Designing a minibinder against a glycosyl transferase family 28 protein

The target is a glycosyl transferase family 28 C-terminal domain-containing protein from a Marinimicrobia bacterium.

Target sequence: MTAANTFDLDGHNKTLFVFGGSQGSEALNQCVAGMIGHFDTISVLWQTGKHNVEKYKQYESKTVRVLPFIDDMKSAYALSDLVFSRSGALTIAELTACGLPSILVPFPSAAADHQTHNARSLADAGAAEMVPESELDTDIMSGKISTLIHNENALNEMAVKSKRLGKPDAAKVIVNKILEQVRA

Starting binder: MLDFFEGIRPLREFVDEIEDPEEREYLLGLLSEFLGGLPDPNNPNPDEDDFMRRFRRKYREYRRRKRQ

Predicted complex (target, then binder):
């Protein structure tokens, strides 16, 4: 069973994975909704979050799969050629563990601006591109995504650099220690 | 043997179940200090103990303030 079959998507296209975190991101959703009609030869796996999925179901097609939530994140990342997402710590750990290229849109949280620091760190390493939320524009982003996702050399370079940032063994060790603290 | 996603899943589930968005972002911010870092060939074993000491202190203090 291929990852494309898991999500009922065409496995011959490059796949864009849109992931705004488990709760979804309306900023990403609105941008993607404006981009879908401009895509050619791109499959889209689109996690919208549970609260707003119904308004985006109209975009489902043979090349676009719209889901409120994804339980099997391993398969989603395995299908993905480029990830369009927020830059939370867990997402970054997953992207770098998988060695995936990404376009990261930090959540403009007031607290320590950690998502911007995460995205900038990956961008400085050549593992991702960072786009501030205030600069999201559907025409610009559709062009950026279409150009990047079909540029095999650029994707491969970003993937290698992303993989180099990964700490999958250290992350696993820390997880249990963190859970002991938060559940105490 | 144990794949990365099996190892991180319980933490992702815990974070996803936090109802207060401010608390969720605070925890993610603390996690960024370690999970967002870059591998360093001259220091291939990052200071997990130092991170865990800081994490325990900050998270305990955050929870105490939240209860007030």
């Amino acid at each position: 069973m291929t990852a494309a079959n898991t999500f009922d998507l065409d496995g011959h296209n490059k796949t864009l994975f849109v992931f705004g975190g488990s709760q979804g991101s309306e900023a990403l959703n609105q941008c993607v909704a404006g981009m879908i009609g401009h895509f050619d030869t791109i499959s889209v796996l689109w996690q919208t979050g549970k609260h707003n999925v119904e308004k985006y179901k109209q975009y489902e097609s043979k090349t676009v799969r719209v889901l409120p939530f994804i339980d099997d994140m391993k398969s989603a990342y395995a299908l993905s050629d480029l990830v369009f997402s927020r830059s939370g710590a867990l997402t970054i750990a997953e992207l770098t563990a998988c060695g995936l290229p990404s376009i990261l849109v930090p959540f403009p949280s007031a607290a320590a601006d950690h998502q911007t620091h995460n995205a900038r760190s990956l961008a400085d390493a050549g593992a991702a591109e960072m786009v501030p939320e205030s600069e999201l524009d559907t025409d610009i982003m559709s062009g950026k995504i279409s150009t990047l996702i079909h540029n095999e050399n650029a994707l491969n370079e970003m993937a290698v650099k992303s993989k180099r940032l990964g700490k999958p063994d250290a992350a696993k060790v820390i997880v249990n220690k963190i859970l002991e603290q938060v559940r105490a | 043997m144990l794949d990365f996603f099996e190892g991180i899943r319980p933490l992702r589930e815990f974070v996803d179940e936090i109802e207060d968005p401010e608390e969720r972002e605070y925890l993610l911010g603390l996690l960024s200090e370690f999970l967002g870092g870059l591998p360093d060939p001259n220091n291939p074993n990052p200071d997990e103990d130092d991170f865990m000491r800081r994490f325990r202190r900050k998270y305990r203090e955050y929870r105490r303030r939240k209860r007030q």

All structures and effects on binding here are a prediction model's informed guesses, not measurements.

Q: Is R24K/F34Y/P39V predicted to strengthen or weaken the starting binder's complex with the target?

A: It strengthens the modelled complex greatly. Binder Val39 reaches target Thr96 and Leu165, where proline had no steady contact. Binder Lys24 gives up target Gln23, and Tyr34 keeps target Ile174 but loses Ala170. Valine may add nonpolar packing and suit the second helix better, though no substitution is tested alone. This design becomes the template, the best so far, on which further substitutions are made.

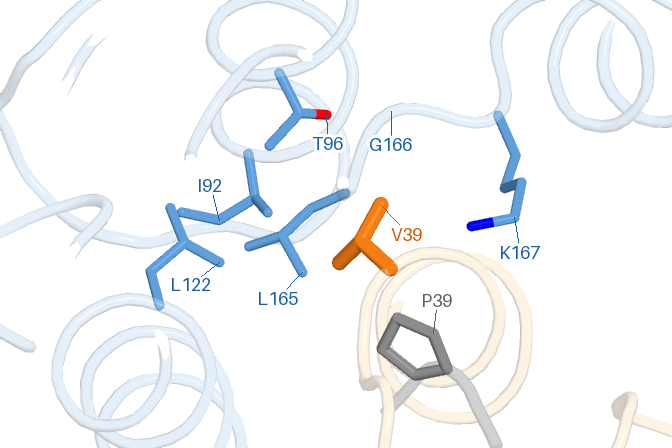
P39V near target Thr96 and Leu165, with the old binder laid onto the new pose, the old side chain gray, the new one orange and target residues blue. Throughout, dashed lines are the polar contacts of just the one model drawn; some don't hold up in repeat predictions, and the text doesn't count them.

Q: Is predicted binding preserved, improved or reduced following P10L/S32G?

A: Improved, and this becomes the template. Binder Leu10 rests against target Leu179, as proline did. Binder Gly32 loses serine's hydrogen bond to target Asn118 and only grazes that area. The contacts do not explain the gain; removing a proline may steady the first helix.

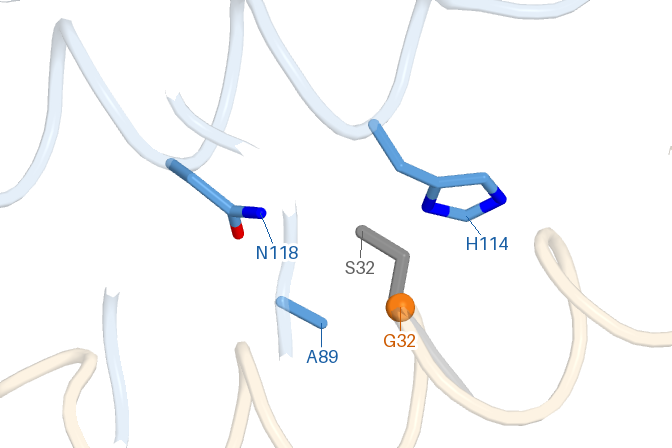
S32G beside target Ala89, His114 and Asn118.

Q: After L2A/R12S/L35F, does predicted binding go down?

A: Yes, it goes down, so the template stays. Binder Arg12 lies against target Phe19 and Leu90, hydrogen-bonds to Thr91 and forms a salt bridge with Glu94; serine merely brushes Leu90. That loss plausibly matters most, since binder Ala2 keeps the backbone hydrogen bond to target Asn176 and binder Phe35 touches more of the target than leucine does.

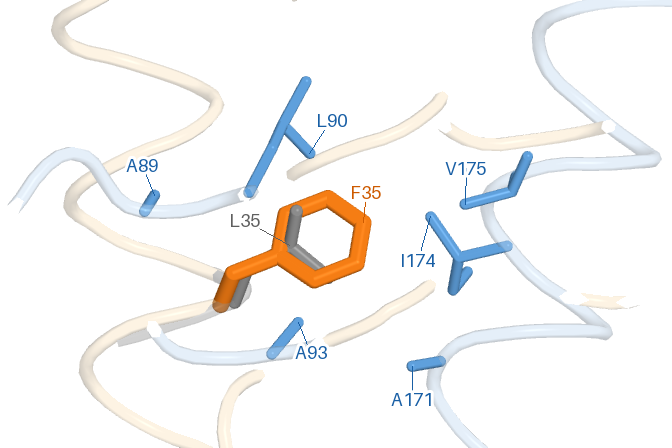
L35F among target Ala89, Leu90, Ala171, Ile174 and Val175.

Q: If R9E/F14S goes into the template, is the modelled complex more or less stable?

A: Much less stable, and the design is dropped. Binder Arg9 touches target Asp71, whereas glutamate has no steady contact, perhaps because like charges repel. Binder Ser14 touches target Leu179 but loses phenylalanine's nonpolar contact with Val182. Either substitution could be responsible.

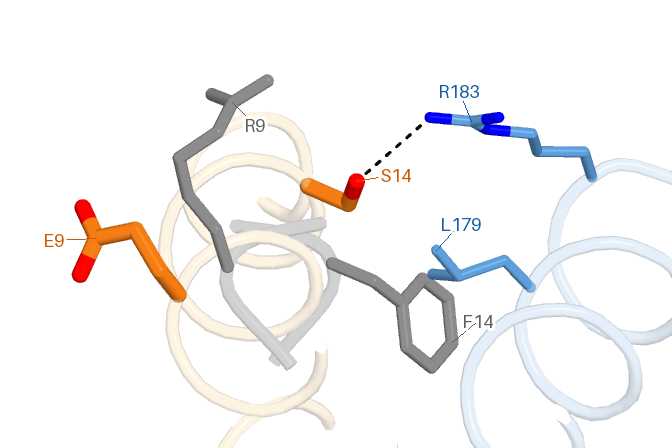
F14S and R9E with target Leu179 and Arg183, the old binder laid onto the new pose.

Q: Where do the predictions place K58W/R63Q: stronger binder, weaker binder or no change?

A: Stronger binder, as modelled, and both substitutions join the template. These third-helix positions have no steady target contact before or after. Elsewhere, binder Phe55 loses target Val182 and binder Arg56 loses target Gln181, so the contacts leave the gain unexplained.

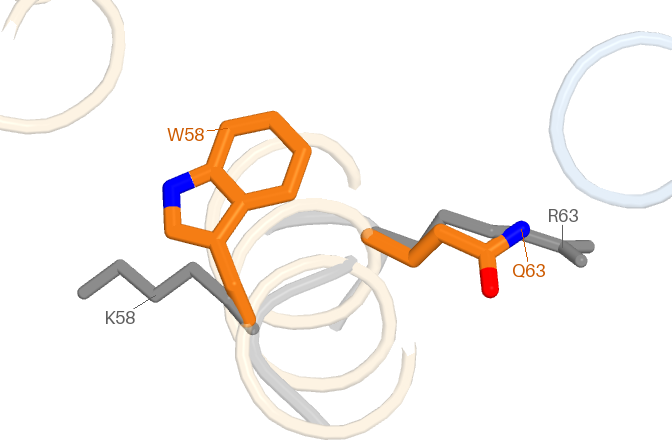
K58W and R63Q, with no target residue near enough to draw.

Q: Is L2Y/F5I/M52L predicted to be affinity-enhancing, affinity-reducing or neutral?

A: About neutral, so the template stays. Binder Tyr2, in the opening loop, adds contact with target Leu179 and a hydrogen bond to Arg183. Binder Ile5 keeps target Lys74, Tyr77 and Glu94 while trading Cys98 for Met73, and binder Leu52 keeps methionine's partners. Other sizeable nonpolar side chains seem able to serve at 5 and 52.

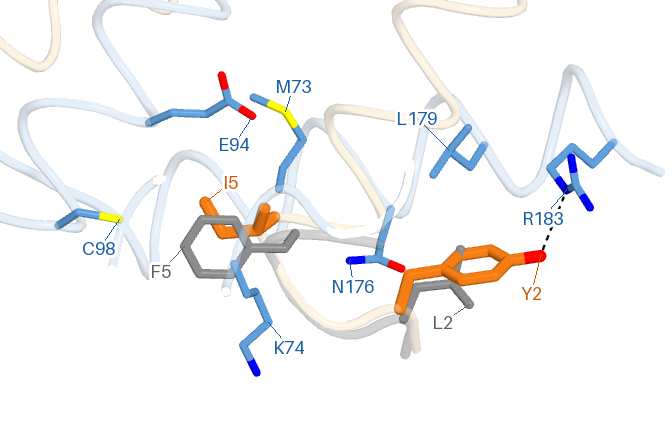
F5I and L2Y with target Met73, Lys74, Glu94, Leu179 and Arg183.

Q: Does L38V/P41V strengthen or weaken the modelled complex?

A: It weakens it, and neither substitution is kept. Binder Leu38, in the second helix, sits against target Lys167, Ala170 and Ala171, with a backbone hydrogen bond to Lys167. The shorter valine meets target Asn118 and Ser121 instead. In the following loop, binder Val41 loses proline's contact with target Leu165. This end of the helix appears to lose its seating.

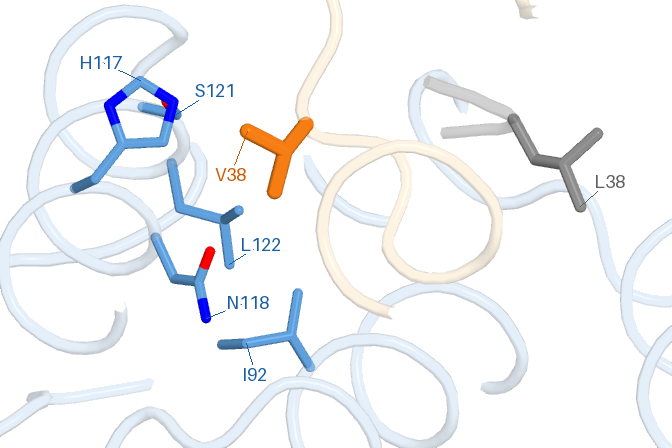
L38V near target Asn118 and Ser121, the old binder laid onto the new pose.

Q: Following E25D/G32E/F51L, is computed binding preserved, improved or reduced?

A: Roughly preserved, leaving the template unchanged. Binder Glu32 reaches where glycine cannot, hydrogen-bonding to target Asn118 and the backbone of Ala89. However, binder Leu51 loses target Ile178, and binder Asp25 loses what were only faint contacts. Gains and losses may cancel, or each may matter little.

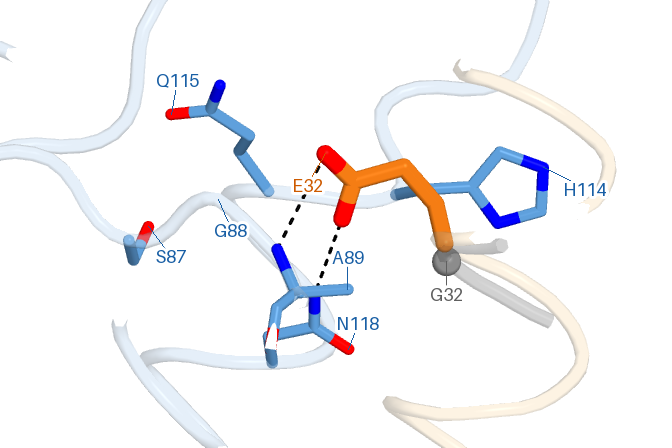
G32E beside target Gly88, Ala89, His114 and Asn118.

Q: Is binding expected to fall after F4I/F55R?

A: Yes, it falls sharply in the prediction, and the design is discarded. Binder Phe4 spans target Ala93, Glu94, Ala97, Pro168 and Lys172, while isoleucine reaches only Ala171 and Lys172. Binder Arg55 loses phenylalanine's contact with target Ile178 and just skims Gln181 and Val182. Both rings plausibly supply broad packing that their replacements cannot.

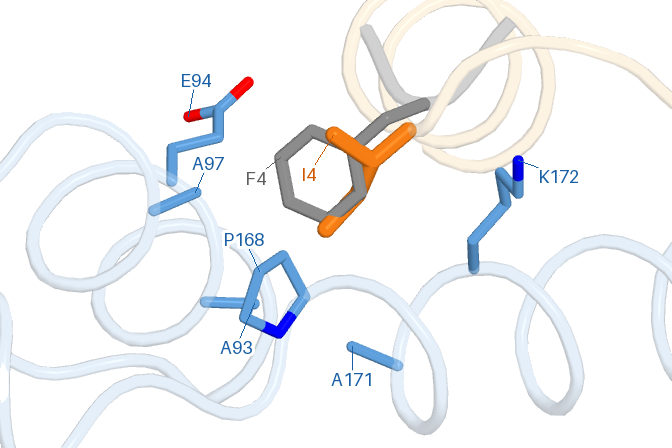
F4I among target Ala93, Glu94, Ala97, Pro168, Ala171 and Lys172.

Q: With F5A/E33R/L38A, is the predicted complex more or less stable?

A: Less stable, so the template stands. Binder Ala5 loses phenylalanine's hold on target Lys74, Tyr77, Glu94 and Cys98, and binder Ala38 leaves the patch around target Lys167. Position 33 gives up only a glancing contact with target His114, so shortening the two nonpolar side chains is the likelier cause.

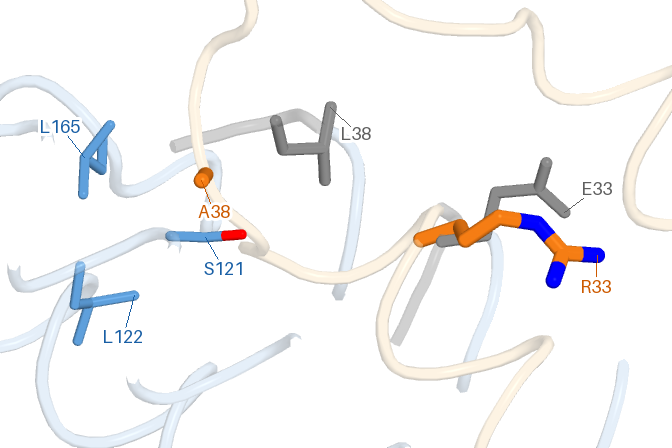
L38A and E33R with target Ser121, Leu122 and Leu165, the old binder laid onto the new pose.

Q: Does L35F/V39P give a predicted stronger binder, weaker binder or no change?

A: A weaker binder in the model, and it is not kept. Binder Phe35 gains target Leu90, Ala93 and Val175 but loses Ala89. Restoring binder Pro39 loses target Thr96, and neighbouring binder Leu38 lets go of target Lys167. Proline may distort this end of the helix, consistent with the first design, though Phe35 could contribute.

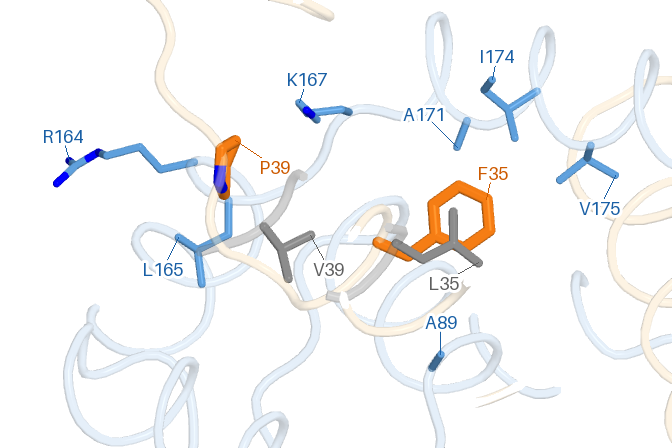
L35F and V39P with target Ala89, Leu165, Lys167, Ala171 and Val175.

Q: Do the predictions class F5N/R12W as affinity-enhancing, affinity-reducing or neutral?

A: Strongly affinity-reducing, as predicted, and the template stays. The binder cannot be placed reliably, so its new contacts are unknown. Asparagine presumably cannot replace the nonpolar ring of binder Phe5, and tryptophan lacks the charge that pairs binder Arg12 with target Glu94.

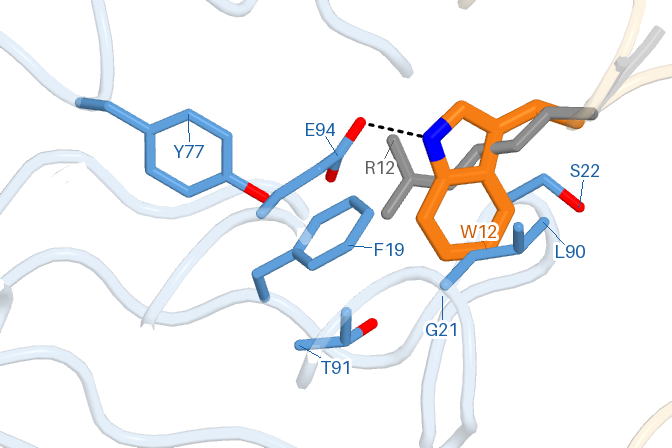
R12W with target Phe19, Leu90, Thr91 and Glu94.

Q: Is V15I/G32S expected to strengthen or weaken the complex?

A: It does neither appreciably, and is not carried forward. Binder Ile15 just reaches target Leu90, where valine has no steady contact. Binder Ser32 regains its packing with target His114 and hydrogen bond to Asn118. This suggests that glycine at 32 is not essential, and that extra polar contacts here buy little.

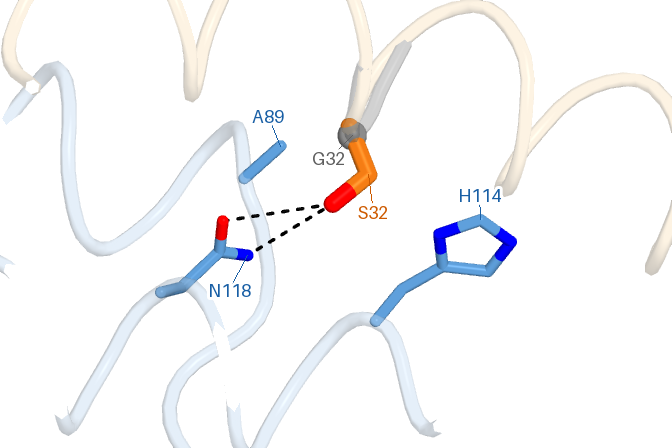
G32S beside target Ala89, His114 and Asn118.

Q: Does D3L/F5L/R12L preserve, improve or reduce predicted binding?

A: It reduces it, so the template is retained. Binder Leu12 keeps target Leu90 but loses Phe19 and arginine's polar links to Thr91 and Glu94. Binder Leu5 loses only target Cys98, and position 3 still grazes target Lys172, although the binder's first two residues release target Asn176. Losing Arg12 is again a likely cost.

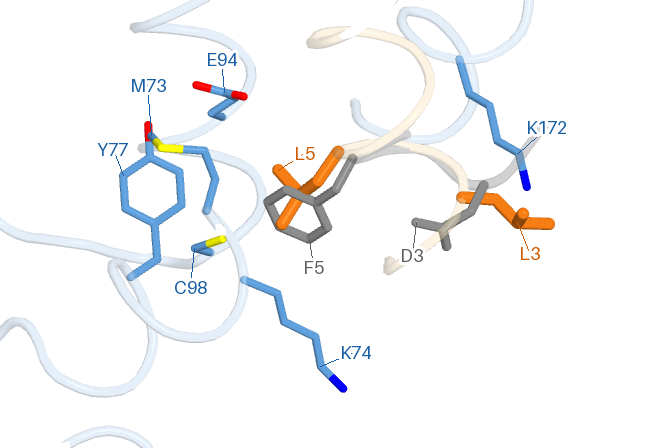
F5L and D3L with target Lys74, Tyr77, Glu94, Cys98 and Lys172.

Q: If I8V/L11Y/E48D goes in, is the computed complex more or less stable?

A: Far less stable, and the design is set aside. Binder Val8 loses target Glu94 and scarcely reaches Leu90. Binder Tyr11 keeps target Val175 and Ile178 but loses Leu90, while binder Asp48 retains the salt bridge to target Lys177 and loses Ile174. The whole binder shifts, suggesting that shrinking position 8 while enlarging 11 upsets the first helix's fit.

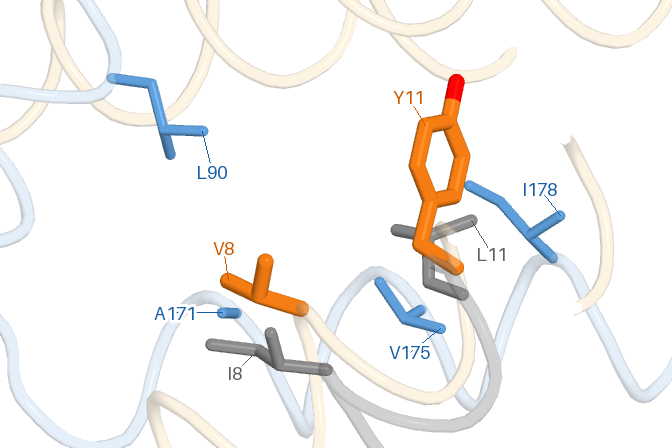
L11Y and I8V with target Leu90, Ala171, Val175 and Ile178, the old binder laid onto the new pose.

Q: Which prediction fits F14V/L38Y: stronger binder, weaker binder or no change?

A: A predicted weaker binder, so neither substitution stays. Binder Val14 still touches target Val182, with a smaller side chain. Binder Tyr38 keeps target Lys167 and Ala170 but loses Ala171 and the backbone hydrogen bond. Nearby, binder Val39 loses target Thr96 and binder Pro41 loses target Leu165, so tyrosine may fit less snugly than leucine.

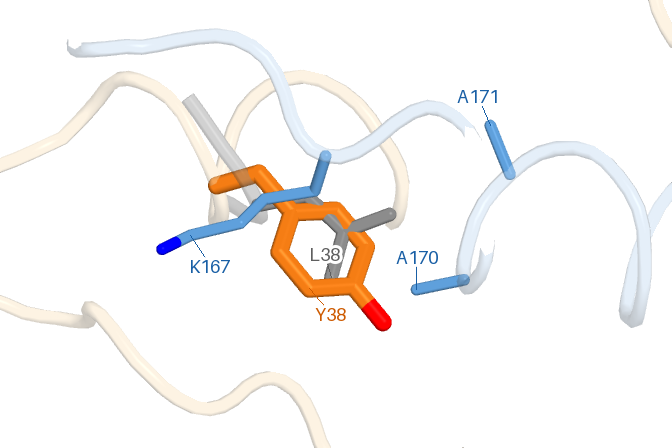
L38Y beside target Lys167, Ala170 and Ala171.

Q: Is R12D/L35Y modelled as affinity-enhancing, affinity-reducing or neutral?

A: Affinity-reducing in the model, and the template stands. Binder Tyr35 adds target Leu90, Ala93 and Ile174, plus a hydrogen bond to the backbone of Ala171. Binder Asp12, however, only brushes target Leu90 and cannot form a salt bridge with Glu94. The added contacts apparently do not make up for losing arginine.

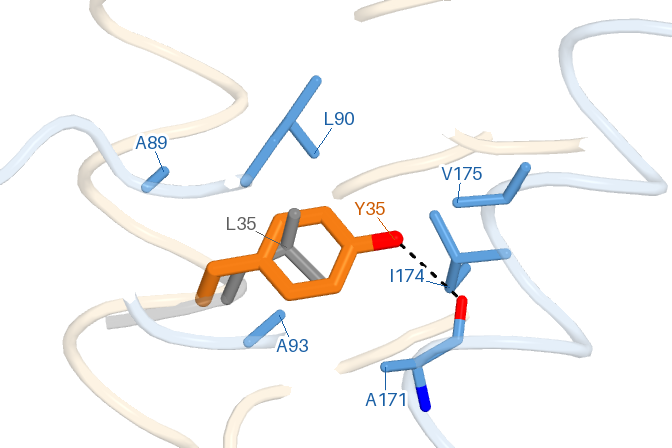
L35Y among target Ala89, Leu90, Ala93, Ala171 and Ile174.

Q: Does V39F/Y59L strengthen or weaken the predicted complex?

A: Neither to any real degree, so the template stays. Binder Phe39 exchanges target Thr96 and Leu165 for Ile92 and Ala93. Binder Leu59, in the third helix, keeps target Gln181 and Val182 without tyrosine's hydrogen bond. One nonpolar contact at 39 may stand in for another.

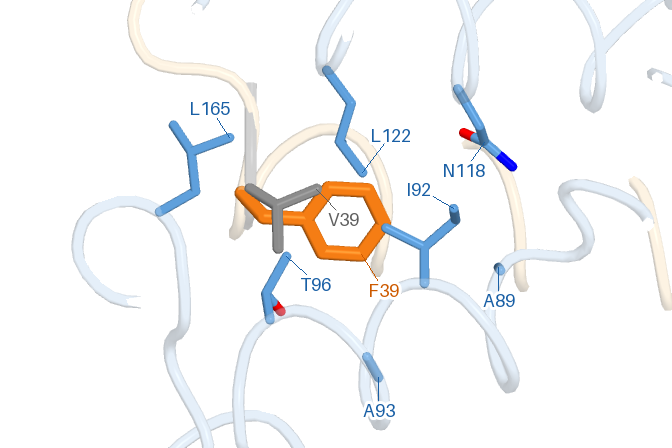
V39F among target Ile92, Ala93, Thr96 and Leu165.

The best design carries P10L/R24K/S32G/F34Y/P39V/K58W/R63Q. It is predicted to bind far better than the start, with a confidently modelled interface.

Final binder: MLDFFEGIRLLREFVDEIEDPEEKEYLLGLLGEYLGGLVDPNNPNPDEDDFMRRFRRWYREYQRRKRQ

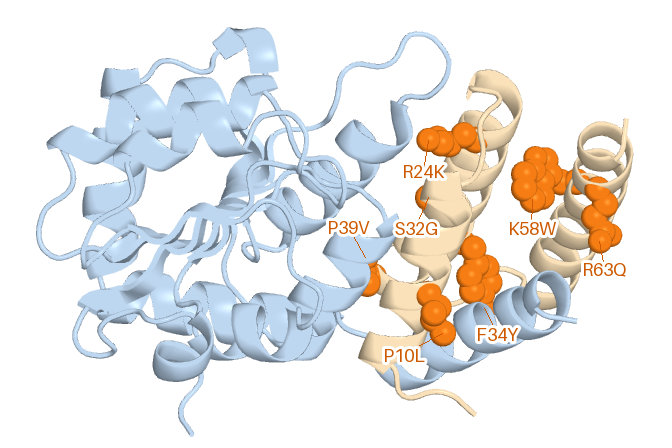
The whole final complex, with the target pale blue, the binder pale orange and side chains that differ from the start as orange spheres.

The predictions favor a first helix with a broad nonpolar face and one well-placed positive charge. Binder Phe4 covers the patch around target Ala93 and Pro168, and position 5 wants a sizeable nonpolar side chain against target Tyr77, with isoleucine apparently tolerated. Binder Ile8 and Leu11 fit around target Leu90, and binder Phe14 meets target Val182. Binder Arg12 links to target Thr91 and Glu94; every design replacing it fares worse, though always alongside other substitutions.

In the second helix, the predictions favor leucine at 35 and 38, both against target Ala171, and a nonpolar residue such as valine at 39. Position 32 appears to accept glycine, serine or glutamate. In the third helix, they favor keeping binder Phe55 against target Ile178 and Gln181.

They argue against proline at binder position 39 and perhaps 10, against small or polar replacements for the nonpolar anchors, and probably against acidic residues at 9 and 12, near target Asp71 and Glu94. Extra contacts alone are a poor guide: aromatic residues at binder position 35 touch more of the target, yet no design containing one improves predicted binding.